Target, a Tyr recombinase domain-containing protein from Pseudomonadaceae: MMPDDLNRFLAEIRSRTTDAEYLVAWLVCRMGMTATAALKLNLDCVEIHENGHIVIKPARAWLSVPKSIERILLEVLSEIKPDWAETPPKERSLIKLFAKHIPAQPYFIDKAFQGKTRILRNSAIFSAMMRGNLDRVTLHHAMGVSMPHLVQLEKLLSADIHCRLDPEFIKKRNKHILGTADD

Starting design, a 63-residue minibinder: MKKIDEVKDIDDKEFDKLRDRYGEEMINTLVEEDEDGDWVYRFVLEDYDTGKLIQYYLTVKKN

Computed backbone of the complex, before any changes:
């Protein structure tokens, strides 16, 4: 799924999802989380910094999020625990961010992506490698991606650098990474 | 991986302008504590006008 198509997909499902459901979809598609990992997040994964910005810790590292996601996250947090910002992290670690199961249909995210959730997660990780200037260890800690998986993605990226003037290689790489011919 | 063309230190006002301009493209902003205990936001954006890759740093002082 190409980046513009992903943006259109996320915009389309926004009208058909609750704030919590959309946030799970965004975490999977942009932060590279599994749905299972996203659903296990506790309220201590969110902090407000002195500049008023919201940061999230999906795995072991803190990440800033876009303004649109900050607003949605604030709505979800206020619904679960209105005084969350004044609640100590130890207490917040006992409260699930997504206390109710998110989709009315348990496979909403997988069905919407036609079973391509893994490819979309790989695209998020690959984008982080290219845009975030983040190394393998940092990505492992920030997004919770296994080290063997990261090594494979780095290998594909390195091959692209060596063959970037070959249109047929670029076509094959895009097929493998983006899953344009999957199933 | 593209090489970083430029590194900039910015303030909250410039950070908010970048967040407005780039929207959902502004993801994977890493946030870490420095040695003084202040928060440091680090991210890379491709400038729309020049195509250059710019690495940004924002330091947020703790109270």
């Amino acid at each position: 799924m190409m980046p513009d198509d992903l943006n259109r997909f996320l915009a389309e499902i926004r009208s058909r999802t609750t704030d919590a459901e959309y946030l799970v979809a965004w975490l999977v598609c942009r932060m590279g989380m599994t749905a299972t990992a996203a659903l296990k997040l506790n309220l201590d994964c969110v902090e407000i910094h002195e500049n008023g910005h919201i940061v999230i810790k999906p795995a072991r590292a803190w990440l800033s999020v876009p303004k649109s996601i900050e607003r949605i996250l604030l709505e979800v947090l206020s619904e679960i625990k209105p005084d969350w910002a004044e609640t100590p992290p130890k207490e917040r670690s006992l409260i699930k961010l997504f206390a109710k199961h998110i989709p009315a249909q348990p496979y909403f995210i997988d069905k919407a992506f036609q079973g391509k959730t893994r490819i979309l997660r790989n695209s998020a990780i690959f984008s982080a490698m290219m845009r975030g200037n983040l190394d393998r260890v940092t990505l492992h800690h920030a997004m919770g991606v296994s080290m063997p998986h990261l090594v494979q993605l780095e290998k594909l990226l390195s091959a692209d650098i060596h063959c970037r003037l070959d249109p047929e290689f670029i076509k094959k790489r895009n097929k493998h990474i983006l899953g344009t011919a999957d199933d | 991986m593209k090489k970083i063309d430029e590194v900039k230190d910015i303030d909250d006002k410039e950070f908010d302008k970048l967040r407005d301009r780039y929207g959902e493209e502004m993801i994977n902003t890493l946030v870490e504590e420095d040695e003084d205990g202040d928060w440091v936001y680090r991210f890379v954006l491709e400038d729309y006008d020049t195509g250059k890759l710019i690495q940004y740093y924002l330091t947020v002082k703790k109270n």

The site centres on the target strand from Trp62 to Ser64, which pairs with the binder's second strand through the backbones of Thr29 and Val31. On one side, target His49, Asn51, His53 and Lys67 meet the binder's first helix and its sheet. On the other, a binder loop reaches target helices at Arg30 and Ala128. All structures and binding effects here are computed, and none is measured.

Candidate 1, Val31Glu + Tyr41Leu + Asn63Ser, is predicted to bind far more weakly than the starting design. Binder Val31 rests against target Val55 and Trp62 to Ser64, binder Tyr41 hydrogen-bonds to target His49, and the binder's terminal Asn63 touches target Glu50. The mutant has no reliable placement. A buried charge or the lost hydrogen bond could be responsible.

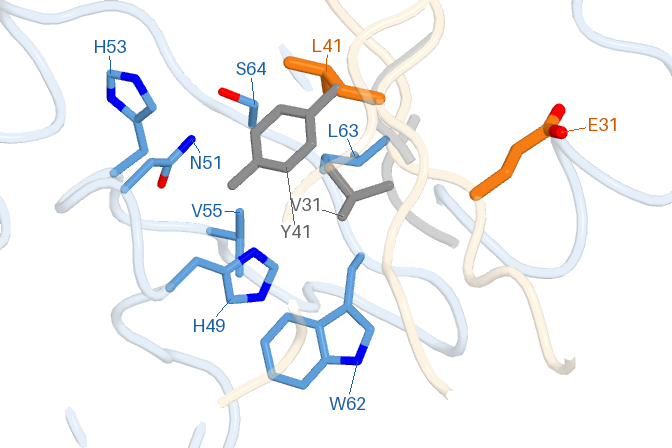
Val31Glu + Tyr41Leu overlaid on the earlier pose, with old side chains gray, new ones orange and target residues, including His49, Val55 and Trp62, blue. Here and below, any dashes link polar atoms that lie close in one sampled model; only those that persist from model to model count as bonds in the text.

Candidate 2 is Arg19Tyr + Ile27Leu + Gln55Ser, and predicted binding is much weaker. Arg19, on the binder helix, hydrogen-bonds to target His53 and the Val65 backbone and forms a salt bridge with Glu70. Binder Ile27 leans on target Arg30, while binder Gln55 only grazes target Asn133. The new contacts are uncertain, but tyrosine cannot supply arginine's charge, which may contribute.

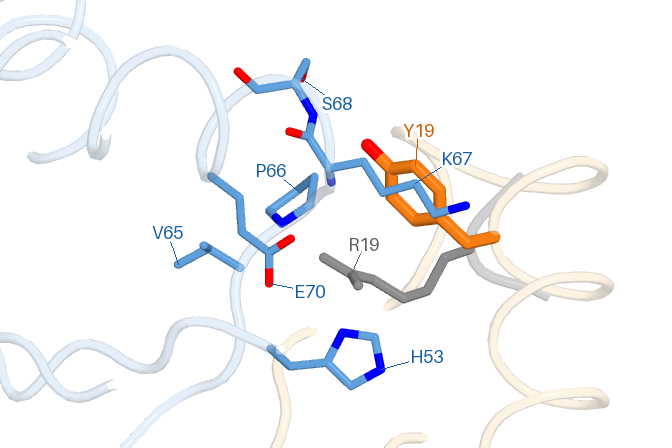
Arg19Tyr overlaid on the earlier pose, beside target His53, Val65 and Glu70.

For candidate 3, Asp11Thr, the predicted effect is negative. Neither residue holds a steady target contact from this binder loop, and binder Thr29 even gains a hydrogen bond to target Ser64. The contacts do not explain the decline.

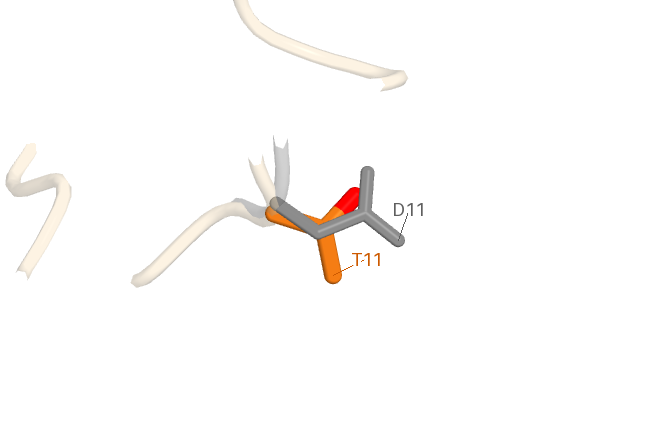
Asp11Thr, with no target residue near enough to draw.

Candidate 4, Asp12Ala + Arg19Lys + Lys62Ile, makes predicted binding far weaker, and no dependable complex emerges. Alanine cannot reproduce the side-chain hydrogen bonding of binder Asp12, which engages target Asn51. Lysine keeps the charge of binder Arg19 but may bridge fewer partners than its branched guanidinium group. Binder Lys62 only brushes target Glu50, making it a less likely cause.

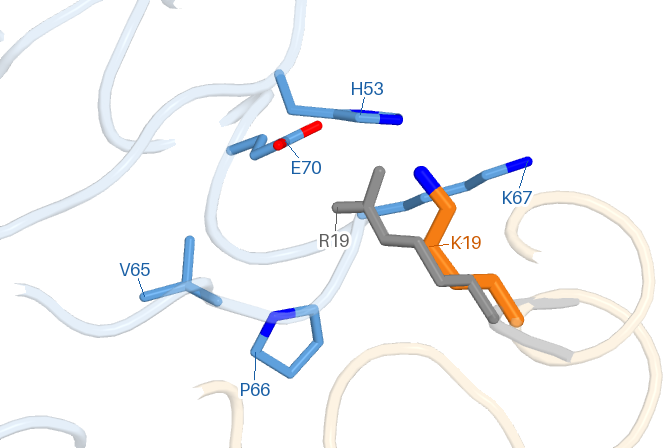
Arg19Lys superimposed on the earlier pose, near target His53, Lys67 and Glu70.

With Val60Thr, candidate 5 is predicted to bind much more weakly. Val60, on the binder's fourth strand, sits against target Asn51. Threonine has nearly the same shape, yet the binding mode becomes uncertain, suggesting that this contact or the binder's own fold needs a nonpolar group here.

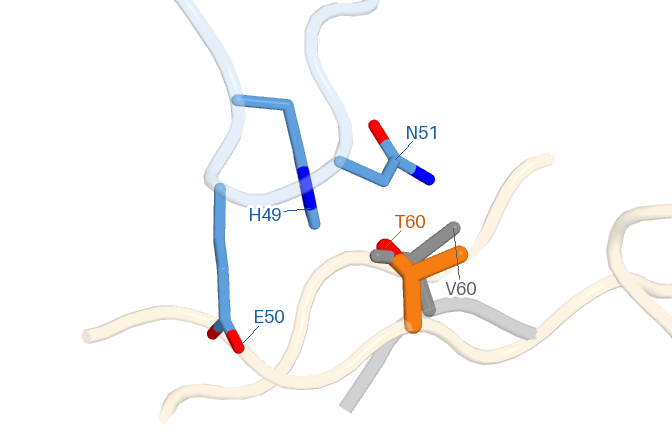
Val60Thr beside target His49, Glu50 and Asn51.

Candidate 6, Val31Arg, has a strongly negative predicted effect. Binder Val31 pairs its backbone with target Trp62 and tucks its side chain against target Val55 and Leu63. Arginine yields no trustworthy pose, probably because it is too long and too polar for that space.

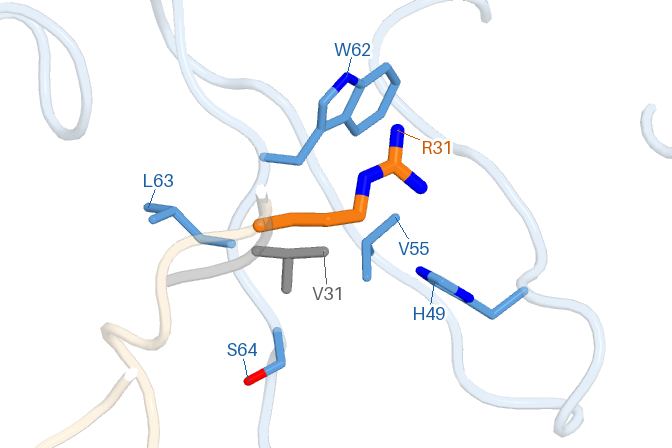
Val31Arg among target Val55, Trp62, Leu63 and Ser64.

Candidate 7, Leu30Ile, is predicted to bind more tightly and becomes the running best. Leu30, on the binder's pairing strand, only skims the target, whereas isoleucine settles against target Leu63, Leu134 and Thr138. Branching near the backbone suits a strand and seems to fit this largely nonpolar patch better. Elsewhere, binder Lys2 gains a backbone hydrogen bond to target Asn133, and binder Asn28 reaches target Gly132.

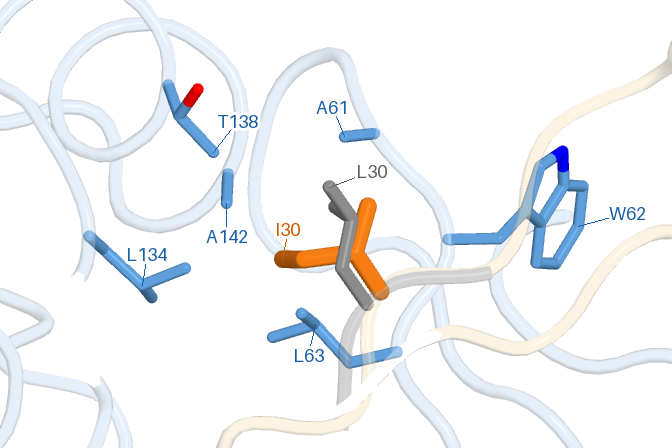
Leu30Ile facing target Leu63, Leu134 and Thr138.

In candidate 8, Asp12Leu + Glu24Ile + Ile30Phe, predicted binding is far weaker than for the running best. Nonpolar side chains replace binder Asp12, a hydrogen-bond partner of target Asn51, and binder Glu24, which bonds to target Trp26, Ser68 and Arg30. Phenylalanine may also overfill the patch that isoleucine fits. There is no credible pose, and these causes cannot be separated.

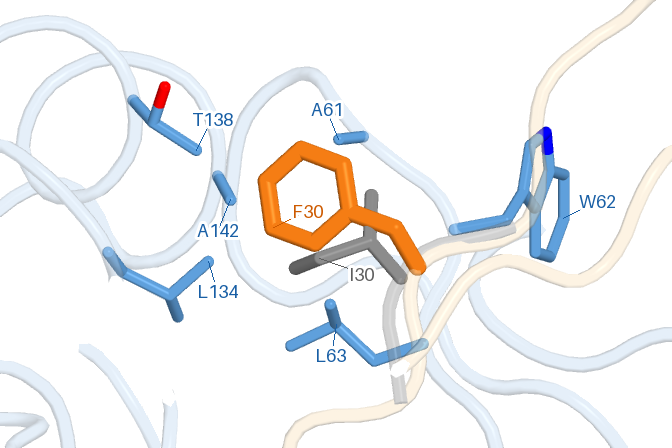
Ile30Phe facing target Leu63, Leu134 and Thr138.

Candidate 9 combines Met1Thr + Val31Gln + Asn63Tyr, and the predicted effect is strongly negative. In the running best, binder Met1 lies against target Asn133 and Asp135, and binder Asn63 hardly reaches target Glu50. The mutant's contacts are unresolved. Like glutamate and arginine, glutamine brings a longer, polar side chain to binder position 31, so charge may be only part of the problem there.

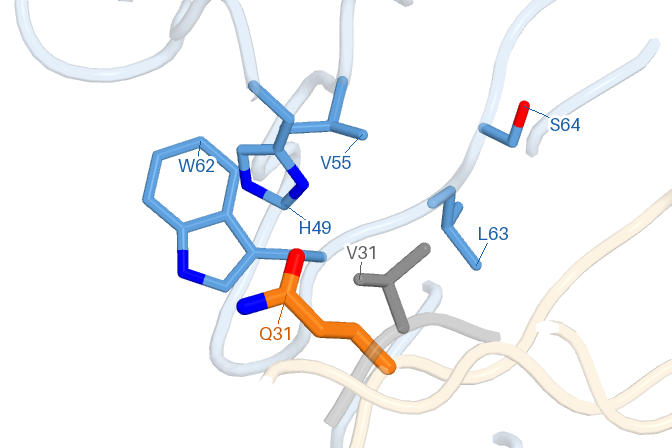
Val31Gln laid over the earlier pose, near target Val55 and Trp62.

Val44Asn + Val60Tyr + Asn63Lys, candidate 10, is predicted to bind far more weakly. The binder's sheet residues Val44 and Val60 touch target Asn133 and Asn51, respectively. One becomes polar and the other bulky, and either could disturb the sheet or its fit. The binder cannot be placed with confidence.

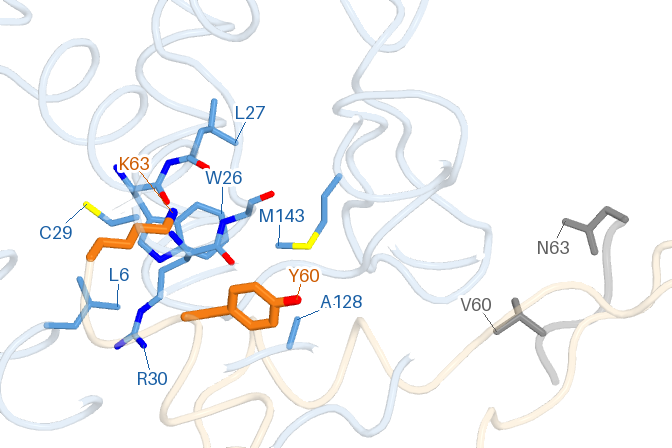
Val60Tyr + Asn63Lys overlaid on the earlier pose, with target Trp26, Arg30 and Met31 among the residues drawn.

Candidate 11 is Asp16Phe + Asn28Trp + Glu35Lys; predicted binding is stronger, and it becomes the running best. On the binder helix, Asp16 scarcely meets the target, but Phe16 lies against target Asn51 and His53. In the binder loop, Trp28 keeps asparagine's contacts with target Ala128, Gly132 and Leu134 and adds Ser127. Binder position 35 has no steady contact either way. Binder Ile27 gains target Met31, while binder Val31 loses target Leu63 and Ser64. The aromatic rings plausibly help by covering more surface, though neither is tested alone.

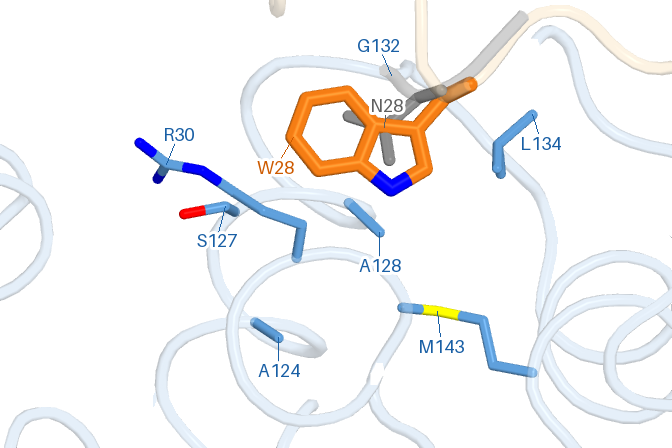
Asn28Trp beside target Ser127, Ala128, Gly132 and Leu134.

For candidate 12, Lys2Gly + Tyr41Gln + Val60Ala, predicted binding is much weaker. Glutamine removes the ring that binder Tyr41 sets against target His49 and His53, and alanine shortens the side chain touching target Asn51. Glycine could keep binder Lys2's backbone bond to target Asn133 but may loosen the terminus. With no settled pose, these remain inferences.

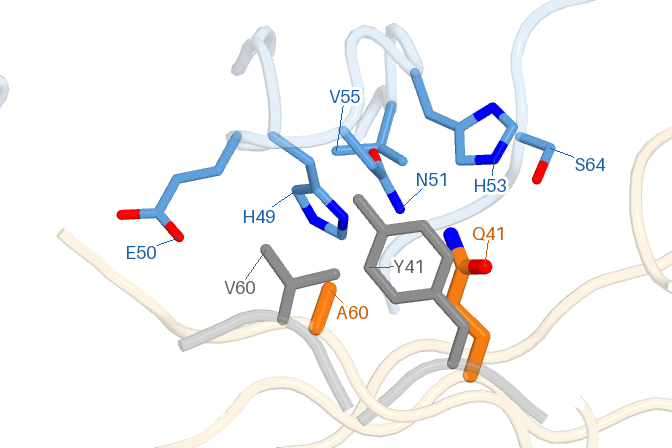
Tyr41Gln + Val60Ala near target His49, Asn51 and His53.

Candidate 13, Lys2Leu + Arg19Lys + Tyr41Trp, has a large negative predicted effect and no well-defined complex. Tryptophan is aromatic but bulkier than binder Tyr41, and it lacks the hydroxyl suited to bonding with target His49. The changes at binder Arg19, beside target His53 and Glu70, and binder Lys2, beside target Asn133, may share the blame.

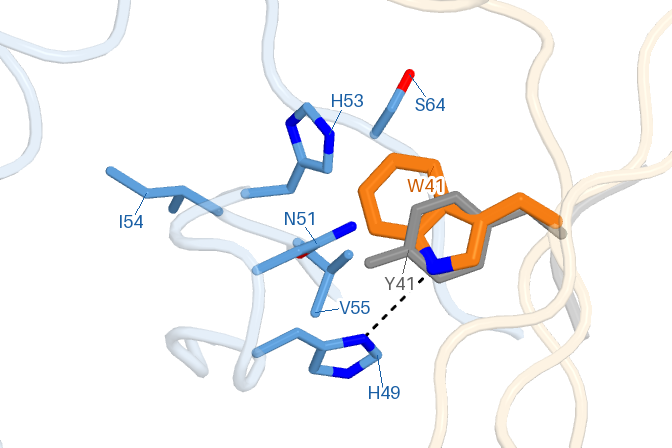
Tyr41Trp near target His49, His53 and Val55.

Asp12Asn + Glu24Asp + Met26Asn, candidate 14, has a positive predicted effect and becomes the running best. Binder Asn12 preserves the hydrogen bond to target Asn51. The shorter binder Asp24 stays against target Pro66 and trades bonds with target Trp26, Ser68 and Arg30 for one to the Lys67 backbone. Binder Met26 only brushes target Ser64, whereas its replacement hydrogen-bonds to target Arg131.

Binder Thr29 also gains a hydrogen bond to target Ser64, and binder Ile30 regains target Leu63. Salt bridges from binder Arg19 to target Glu70 and from binder Glu25 to target Arg131 disappear. A better-seated loop and strand may outweigh those charge pairs, but no single mutation can take the credit.

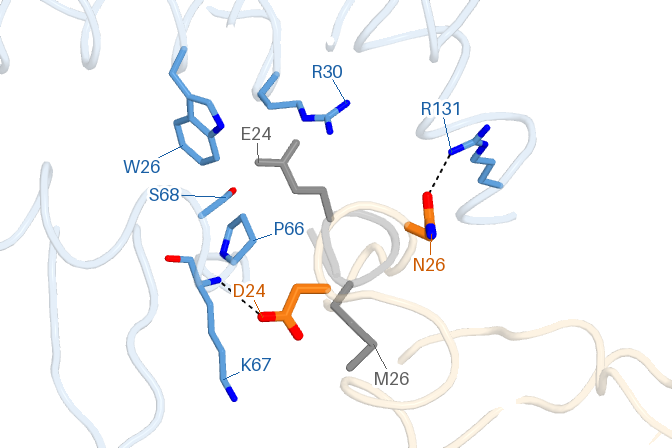
Glu24Asp + Met26Asn with target Arg30, Pro66, Lys67 and Arg131.

Candidate 15, Phe16Asp + Glu25Asn + Lys61Asn, is predicted to bind more weakly. Aspartate gives up the ring's packing against target Asn51 and His53. Binder Asn25 hydrogen-bonds to target Arg30 and Ser68, where glutamate makes only glancing contact, and binder position 61 stays marginal. Binder Arg19 recovers bonds to target His53 and Val65, while binder Thr29 loses its added bond to target Ser64. The polar gains apparently fail to offset the losses.

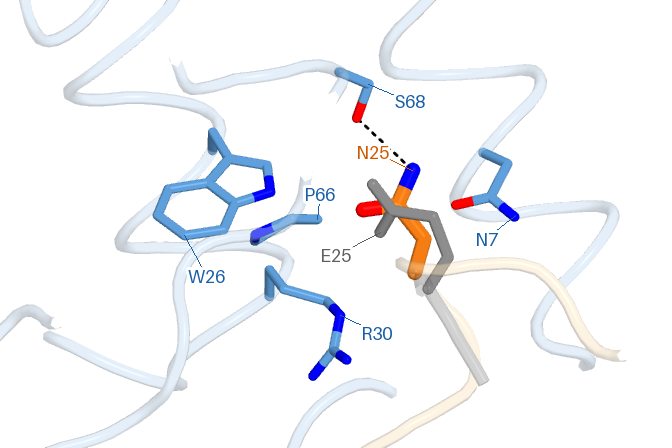
Glu25Asn near target Trp26, Arg30 and Ser68.

The overall best is candidate 14, which carries Asp12Asn + Asp16Phe + Glu24Asp + Met26Asn + Asn28Trp + Leu30Ile + Glu35Lys. Its interface is confidently modelled, and it is predicted to bind far more tightly than the starting design.

Final sequence: MKKIDEVKDIDNKEFFKLRDRYGDENIWTIVEEDKDGDWVYRFVLEDYDTGKLIQYYLTVKKN

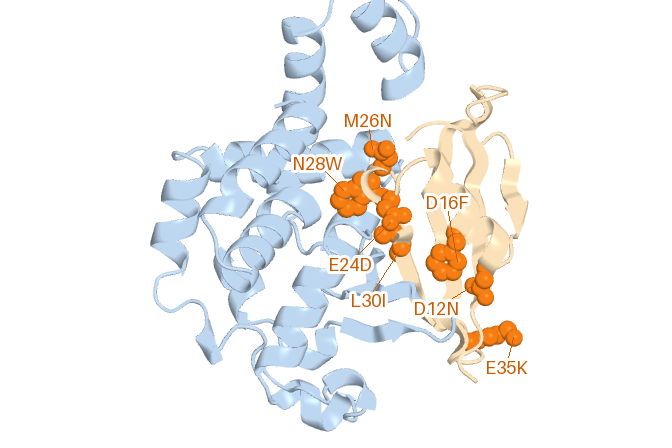
The whole final complex, with the target pale blue, the binder pale orange and side chains that differ from the start as orange spheres.

The predictions favor a binder strand paired with target Trp62 to Ser64 and carrying compact, branched side chains: Thr29, Ile30 and Val31. Single mutations support isoleucine over leucine at binder position 30, valine over arginine at 31, and valine over threonine at 60, beside target Asn51.

Around that strand, on evidence from combined mutations, they favor aromatics: binder Phe16 and Tyr41 against the target's His49 to His53 stretch, and binder Trp28 over the small target residues Ala128 and Gly132. Binder Phe15 and Trp39 also line the interface but are untested. Short polar side chains at binder positions 12, 24 and 26 suit target Asn51, Lys67 and Arg131, respectively.

The predictions disfavor long polar residues at binder position 31 and every replacement tried for binder Val60. Binder Arg19 and Tyr41 look worth keeping, although neither is changed alone. Extra hydrogen bonds or salt bridges do not by themselves ensure stronger predicted binding, particularly when close packing is given up.